Interviewer: The target is the Mu-like prophage FluMu N-terminal domain-containing protein: MHLIYTTRRRGFEPGRQYRNPRFFAGADKAATSVTVEGHHPDVVAAYEAAGIEVEVIGAEEPRPDDAESDERARRAELMDAIEQTTGKRPGANTKTETLEQRMAEIESSSQAEDGQE

The starting nanobody, numbered sequentially along its chain, is: QVQLQESGGGLVQAGGSLRLSCAASEHIPGLNAMGWFRQAPGKEREFVAAIRWKGGTKYYADSVKGRFTISRDNAKRTQYLQMSSLKPEDTAVYYCAAQVGIPYPYSPGYYDYWGQGTQVTVSS

All structures and outcomes here are computed, and none is measured.

The first design is P108V, in the binder's CDR3, where the proline only grazes target R89. What happens?

Designer: Predicted affinity is essentially unchanged. The pose shifts and the valine finds no steady partner, so that faint contact probably matters little. The starting design remains our reference, the best so far.

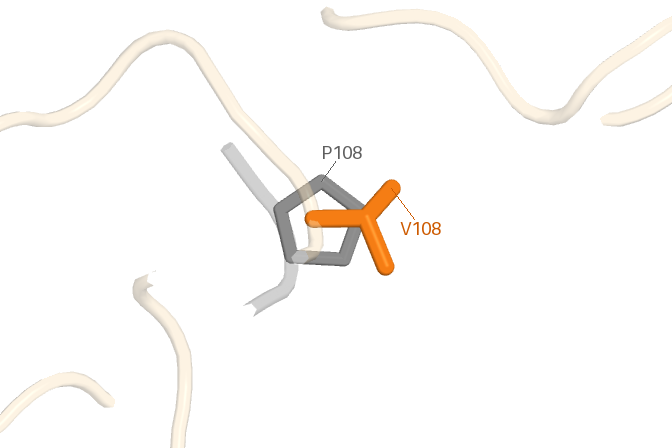
Close-up of P108V with no target residue near enough to draw; close-ups show old side chains in gray, new ones in orange and target residues in blue. The close-ups each come from a single predicted structure, whose polar contacts are dashed; the text follows the consensus of the predictions, so the two can differ.

Interviewer: In CDR2, binder T57 hydrogen-bonds to target E48 and rests against target V54. What does T57D do?

Designer: It is expected to hurt badly, and no reliable pose emerges. Aspartate would bring a negative charge up to a glutamate, and it lacks both threonine's hydroxyl donor and its methyl group. That mismatch is a likely cause.

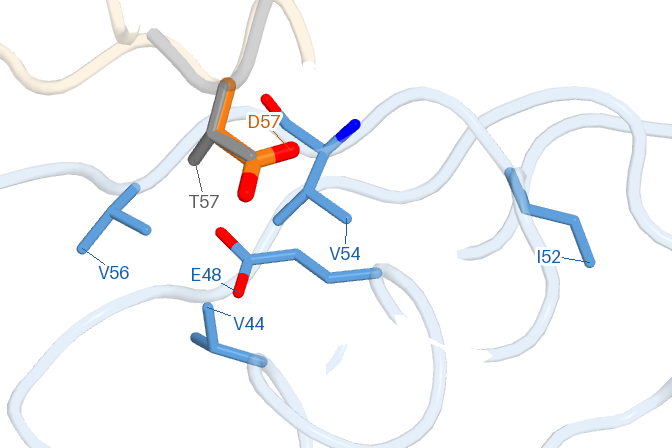
T57D with target V44, E48, V54 and V56.

Interviewer: Binder K58 forms a salt bridge with target E53, leans on E55, and makes backbone hydrogen bonds with V54 and V56. How about K58M?

Designer: Predicted affinity falls sharply, and the binder can't be placed with confidence. Methionine is long and flexible like lysine but uncharged, which suggests that positive charge matters beside these two glutamates.

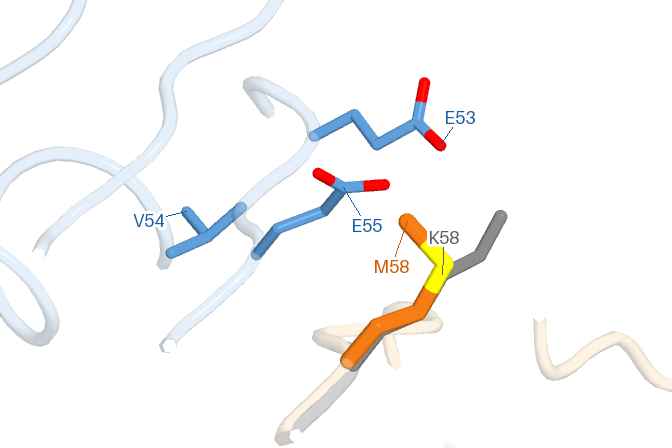
K58M with target E53, V54 and E55.

Interviewer: Next come T57I and I102Y together. The threonine meets target E48 and V54, while the CDR3 isoleucine lies against target R72.

Designer: The predicted effect is negative, with no trustworthy pose. Isoleucine keeps threonine's branching but can't hydrogen-bond to E48. That may contribute, though I can't separate it from the bulkier residue at 102.

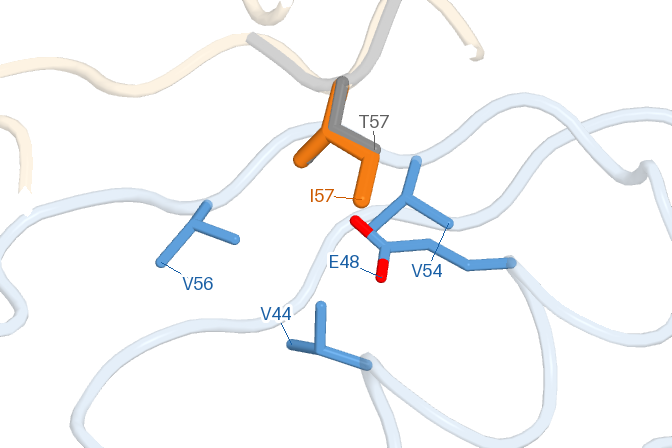
T57I with target V44, E48, V54 and V56.

Interviewer: Binder Y106, in CDR3, hydrogen-bonds to the backbone of target A59 and sits against A59 and E61. What comes of Y106T?

Designer: The predicted effect is neutral, so the reference stays. In a shifted pose, the threonine just brushes target A59 and E60. The ring seems dispensable at this stage.

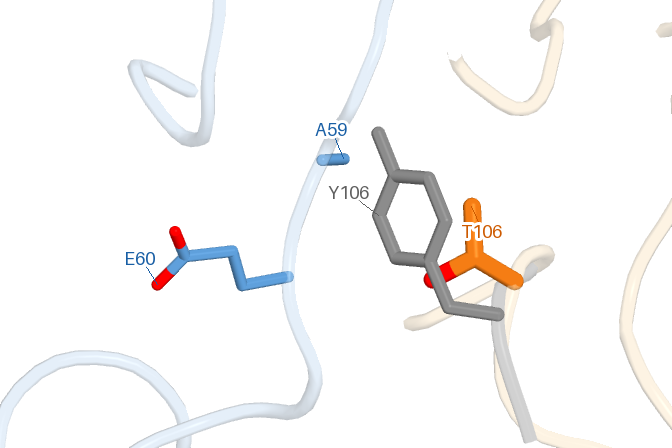
Y106T with target A59 and E60.

Interviewer: And Y106W with G109R? That replaces the same tyrosine, along with a CDR3 glycine that hardly reaches target A76.

Designer: The pair is predicted to destabilize the complex. Tryptophan lies against target H39, A59 and E60, arginine has no steady partner, and binder Y104 loses its packing on target E61 as the pose moves. Added bulk or the loss of glycine's flexibility could be disturbing the loop.

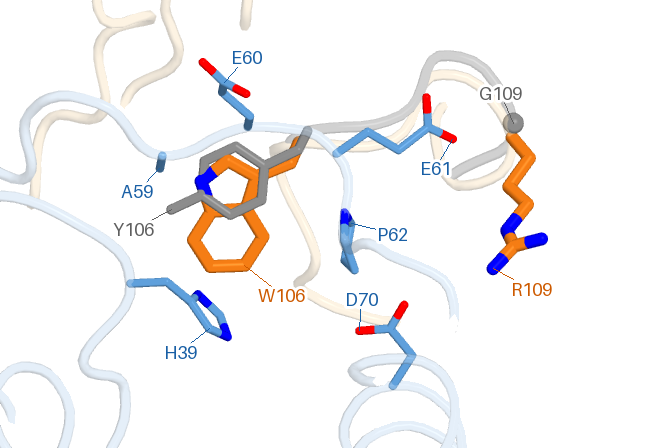
Y106W and G109R with target H39, A59, E60 and E61.

Interviewer: Also in CDR3, take S107T with D112N. The serine has no steady target contact, and the aspartate forms a salt bridge with target R72.

Designer: Predicted affinity rises, and this design becomes the reference. Neither new residue holds a steady contact. The pose shifts, binder Y104 gains packing on target H39, and binder K58 loses its bridge to target E53. Those contacts don't readily explain the gain, and neither mutation can take the credit alone.

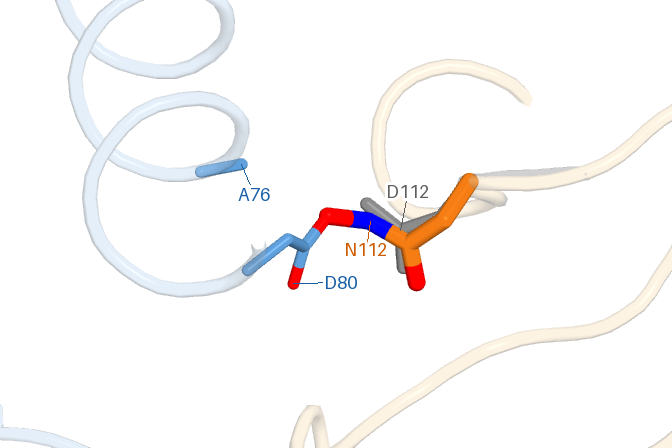
D112N with target A76 and D80.

Interviewer: On that reference, binder T57 still meets target E48 and V54. What about T57H?

Designer: The predicted effect is strongly negative, and no dependable pose is found. Histidine can donate a hydrogen bond, but its ring probably fits poorly where a small hydroxyl and methyl sit between the target's helix and strand.

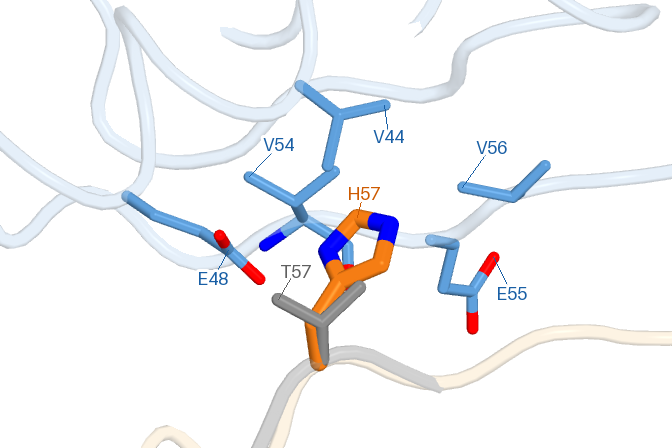
T57H with target V44, E48, V54 and V56.

Interviewer: Binder Y110, in CDR3, now has no lasting contact with the target. What does Y110W change?

Designer: Predicted affinity stays about level, and the reference stands. The pose moves, but tryptophan finds no stable partner either, so the larger ring apparently adds nothing.

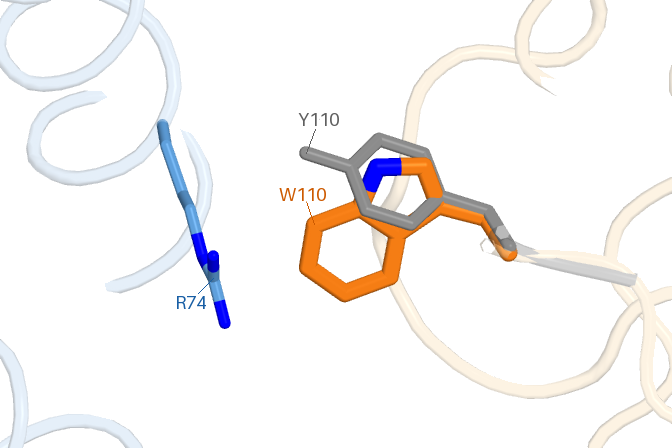
Y110W with target R74.

Interviewer: Binder K58 currently holds target V54 and V56 through backbone hydrogen bonds. How does K58R fare?

Designer: It is predicted to stabilize the complex and is carried forward as the reference. With a shift in pose, arginine keeps the backbone bonds, lies against target E53 and restores the salt bridge to it. Its longer reach and broad charged group probably engage that glutamate more easily than lysine does.

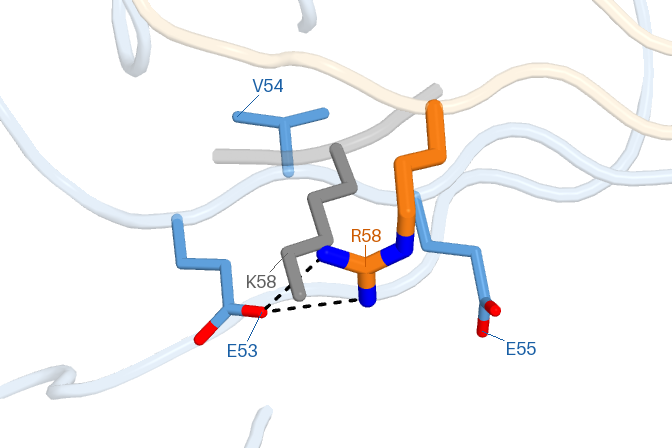
K58R with target E53, V54 and E55.

Interviewer: Then Y59M with Y104R. In CDR2, Y59 rests on target V56, and in CDR3, Y104 rests on target H39 and P62.

Designer: Together they are expected to hurt a great deal. Methionine still touches V56 and arginine forms a salt bridge with target D70, but the pose changes and binder Y106 loses a hydrogen bond to target H39. Either lost ring could be responsible, and the new salt bridge evidently doesn't compensate.

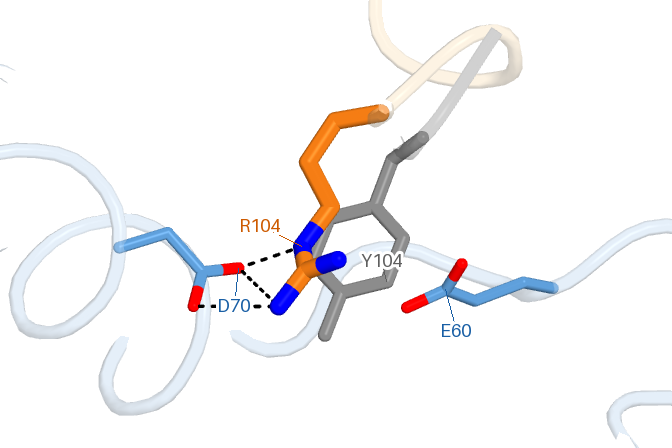
Y104R with target E60 and D70.

Interviewer: What if Y104I alone replaces that ring against target H39 and P62?

Designer: Predicted affinity hardly moves, so we keep the tyrosine. Isoleucine makes no steady contact. In the shifted pose, binder F47 and D62 pick up target E60, while binder Y60 loses target I57. These changes may offset one another. Losing the ring at 104 is tolerable, which points to methionine at 59 or the arginine itself in the previous design.

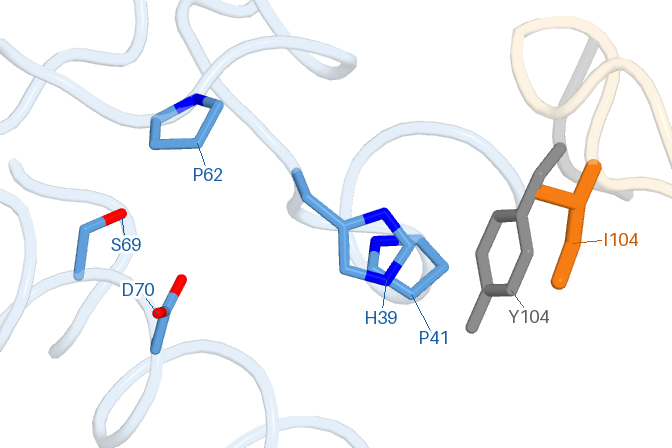
Y104I with target H39, P41 and P62.

Interviewer: Consider T57W with Y59F, changing the binder's contacts with target E48 and V54 at one position and V56 at the other.

Designer: Predicted affinity drops steeply, leaving no credible pose. Tryptophan is probably too large for 57, in line with histidine. Phenylalanine removes only a hydroxyl, but its own effect can't be read from this pair.

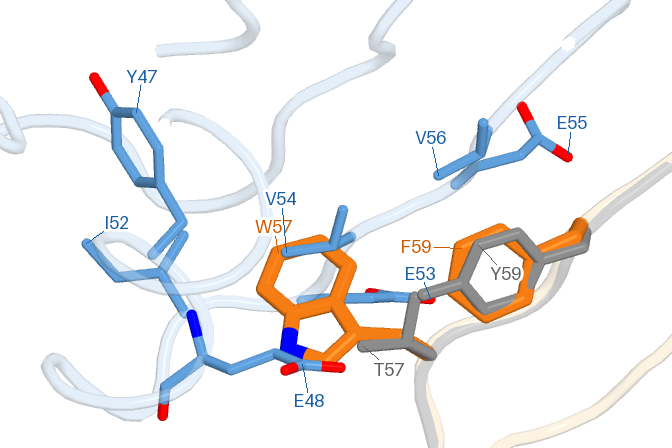
T57W and Y59F with target E48, V54 and V56.

Interviewer: What about R58G with Y59H? The arginine bridges to target E53 and pairs with the backbone of V54 and V56, and the tyrosine lies on V56.

Designer: This is predicted to destabilize the complex severely, and the binder's placement is uncertain. Glycine removes the charge and may loosen the paired strands, while histidine offers valine a smaller, more polar ring. Both could contribute.

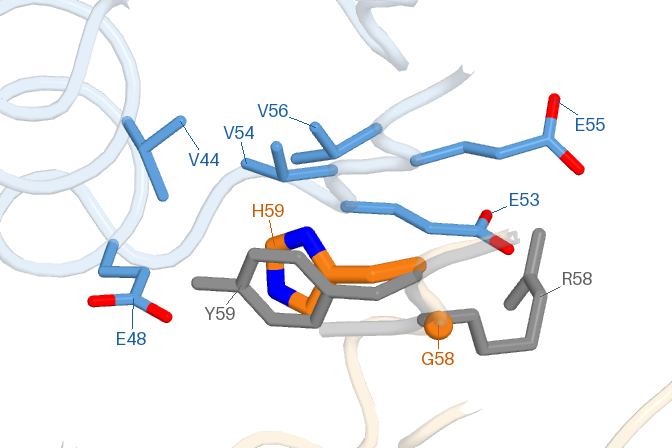
R58G and Y59H with target E53, V54, E55 and V56.

Interviewer: Binder P103, in CDR3, sits against target A73. What follows from P103G?

Designer: It is expected to help, and it becomes the reference. Glycine has no steady contact itself, but the pose shifts: binder Y104 gains packing on target P41 and E61, and binder T107 hydrogen-bonds to E61. Removing proline's rigid ring probably lets its neighbors settle onto the target.

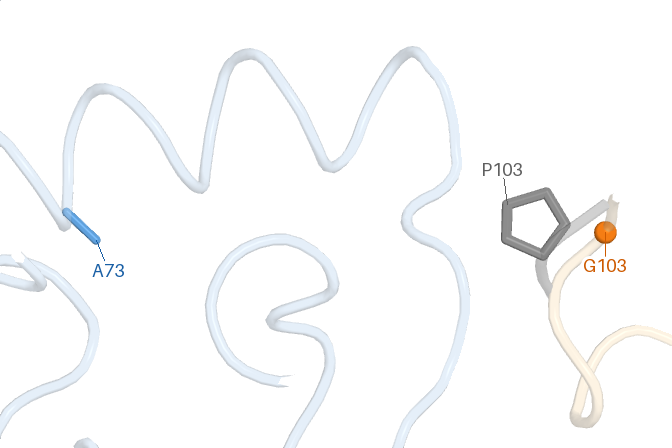
P103G with target A73.

Interviewer: Binder Y110 now just skims target E61. And Y110K?

Designer: The predicted effect is negligible, and the reference holds. Lysine could in principle pair with a glutamate, but it makes no lasting contact. This position seems peripheral.

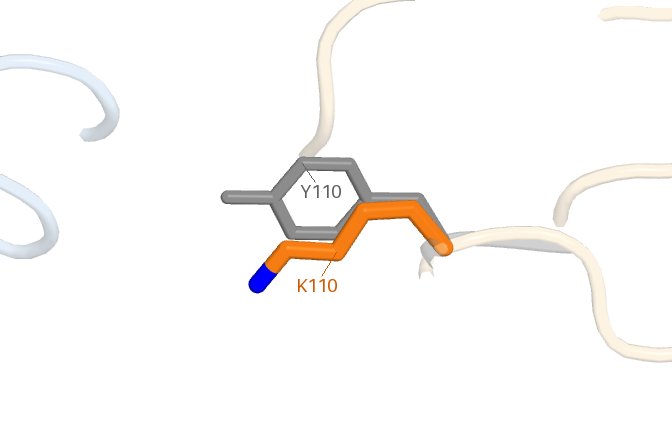
Y110K, with no target residue near enough to draw.

Interviewer: Suppose Y59P comes with Y110W, replacing the tyrosine on target V56 and the one skimming target E61.

Designer: The predicted effect is heavily negative, with no convincing pose. Y110W was neutral on an earlier reference, so proline is the likelier cause. It removes the aromatic ring and constrains the backbone between binder R58 and Y60, which both pair with the target's strand.

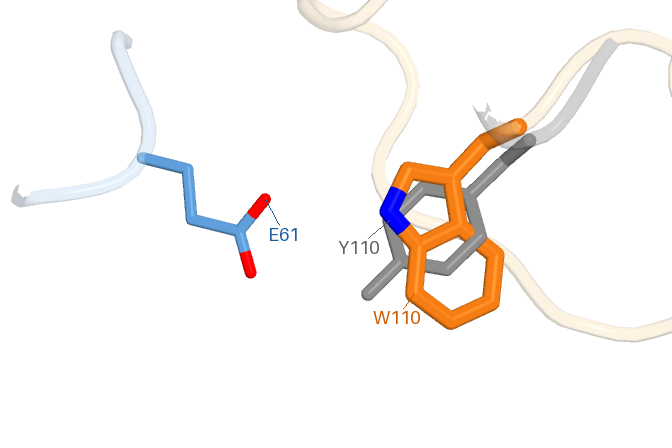
Y110W with target E61.

Interviewer: And Y59I by itself, at that same contact with target V56?

Designer: Predicted affinity falls a long way. Isoleucine still touches V56, but the pose shifts, and binder Y104 and T107 lose their contacts with target E61. Binder R52 gains contacts with target E48 and E77, and binder I102 with target R74, apparently without making up the loss. I infer that a greasy side chain isn't enough, and that tyrosine's shape helps orient the binder.

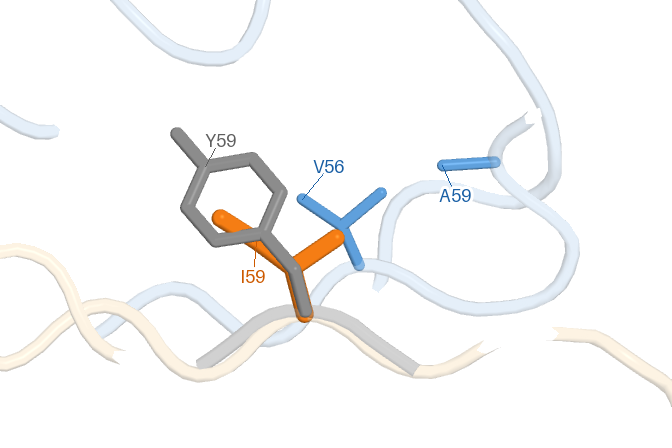
Y59I with target V56 and A59.

Interviewer: Which design comes out best overall?

Designer: The one carrying K58R, P103G, S107T and D112N. Its predicted affinity is far above that of the start, and its interface is modelled with confidence. Its sequence is: QVQLQESGGGLVQAGGSLRLSCAASEHIPGLNAMGWFRQAPGKEREFVAAIRWKGGTRYYADSVKGRFTISRDNAKRTQYLQMSSLKPEDTAVYYCAAQVGIGYPYTPGYYNYWGQGTQVTVSS

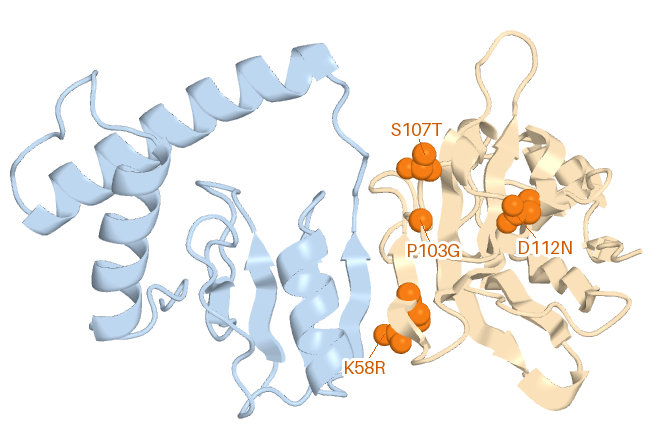
The whole final complex, with the target in pale blue, the binder in pale orange and the side chains that differ from the start as orange spheres.

Interviewer: So what does this target want from a binder?

Designer: The predictions favor pairing with its exposed strand. Binder R58 and framework Y60 make backbone hydrogen bonds to target V54, V56 and G58, while binder Y60 and K65 cover target I57. Positive side chains meet the nearby glutamates: binder R52 pairs with target E48, and R58 with E53, where arginine does better than lysine. Position 57 favors small, hydrogen-bonding threonine against target E48 and V54, and position 59 favors tyrosine on target V56.

In CDR3, the predictions favor flexible glycine at 103, with binder Y104 on target H39, P41 and E61, Y106 on H39, A59 and E60, and T107 bonded to E61. This loop is more forgiving, since single mutations at 104, 106, 108 and 110 are each about neutral on their references.

The changes to avoid are negative charge or bulk at binder position 57, loss of positive charge at 58, and replacement of the tyrosine at 59, though only isoleucine is tried alone there.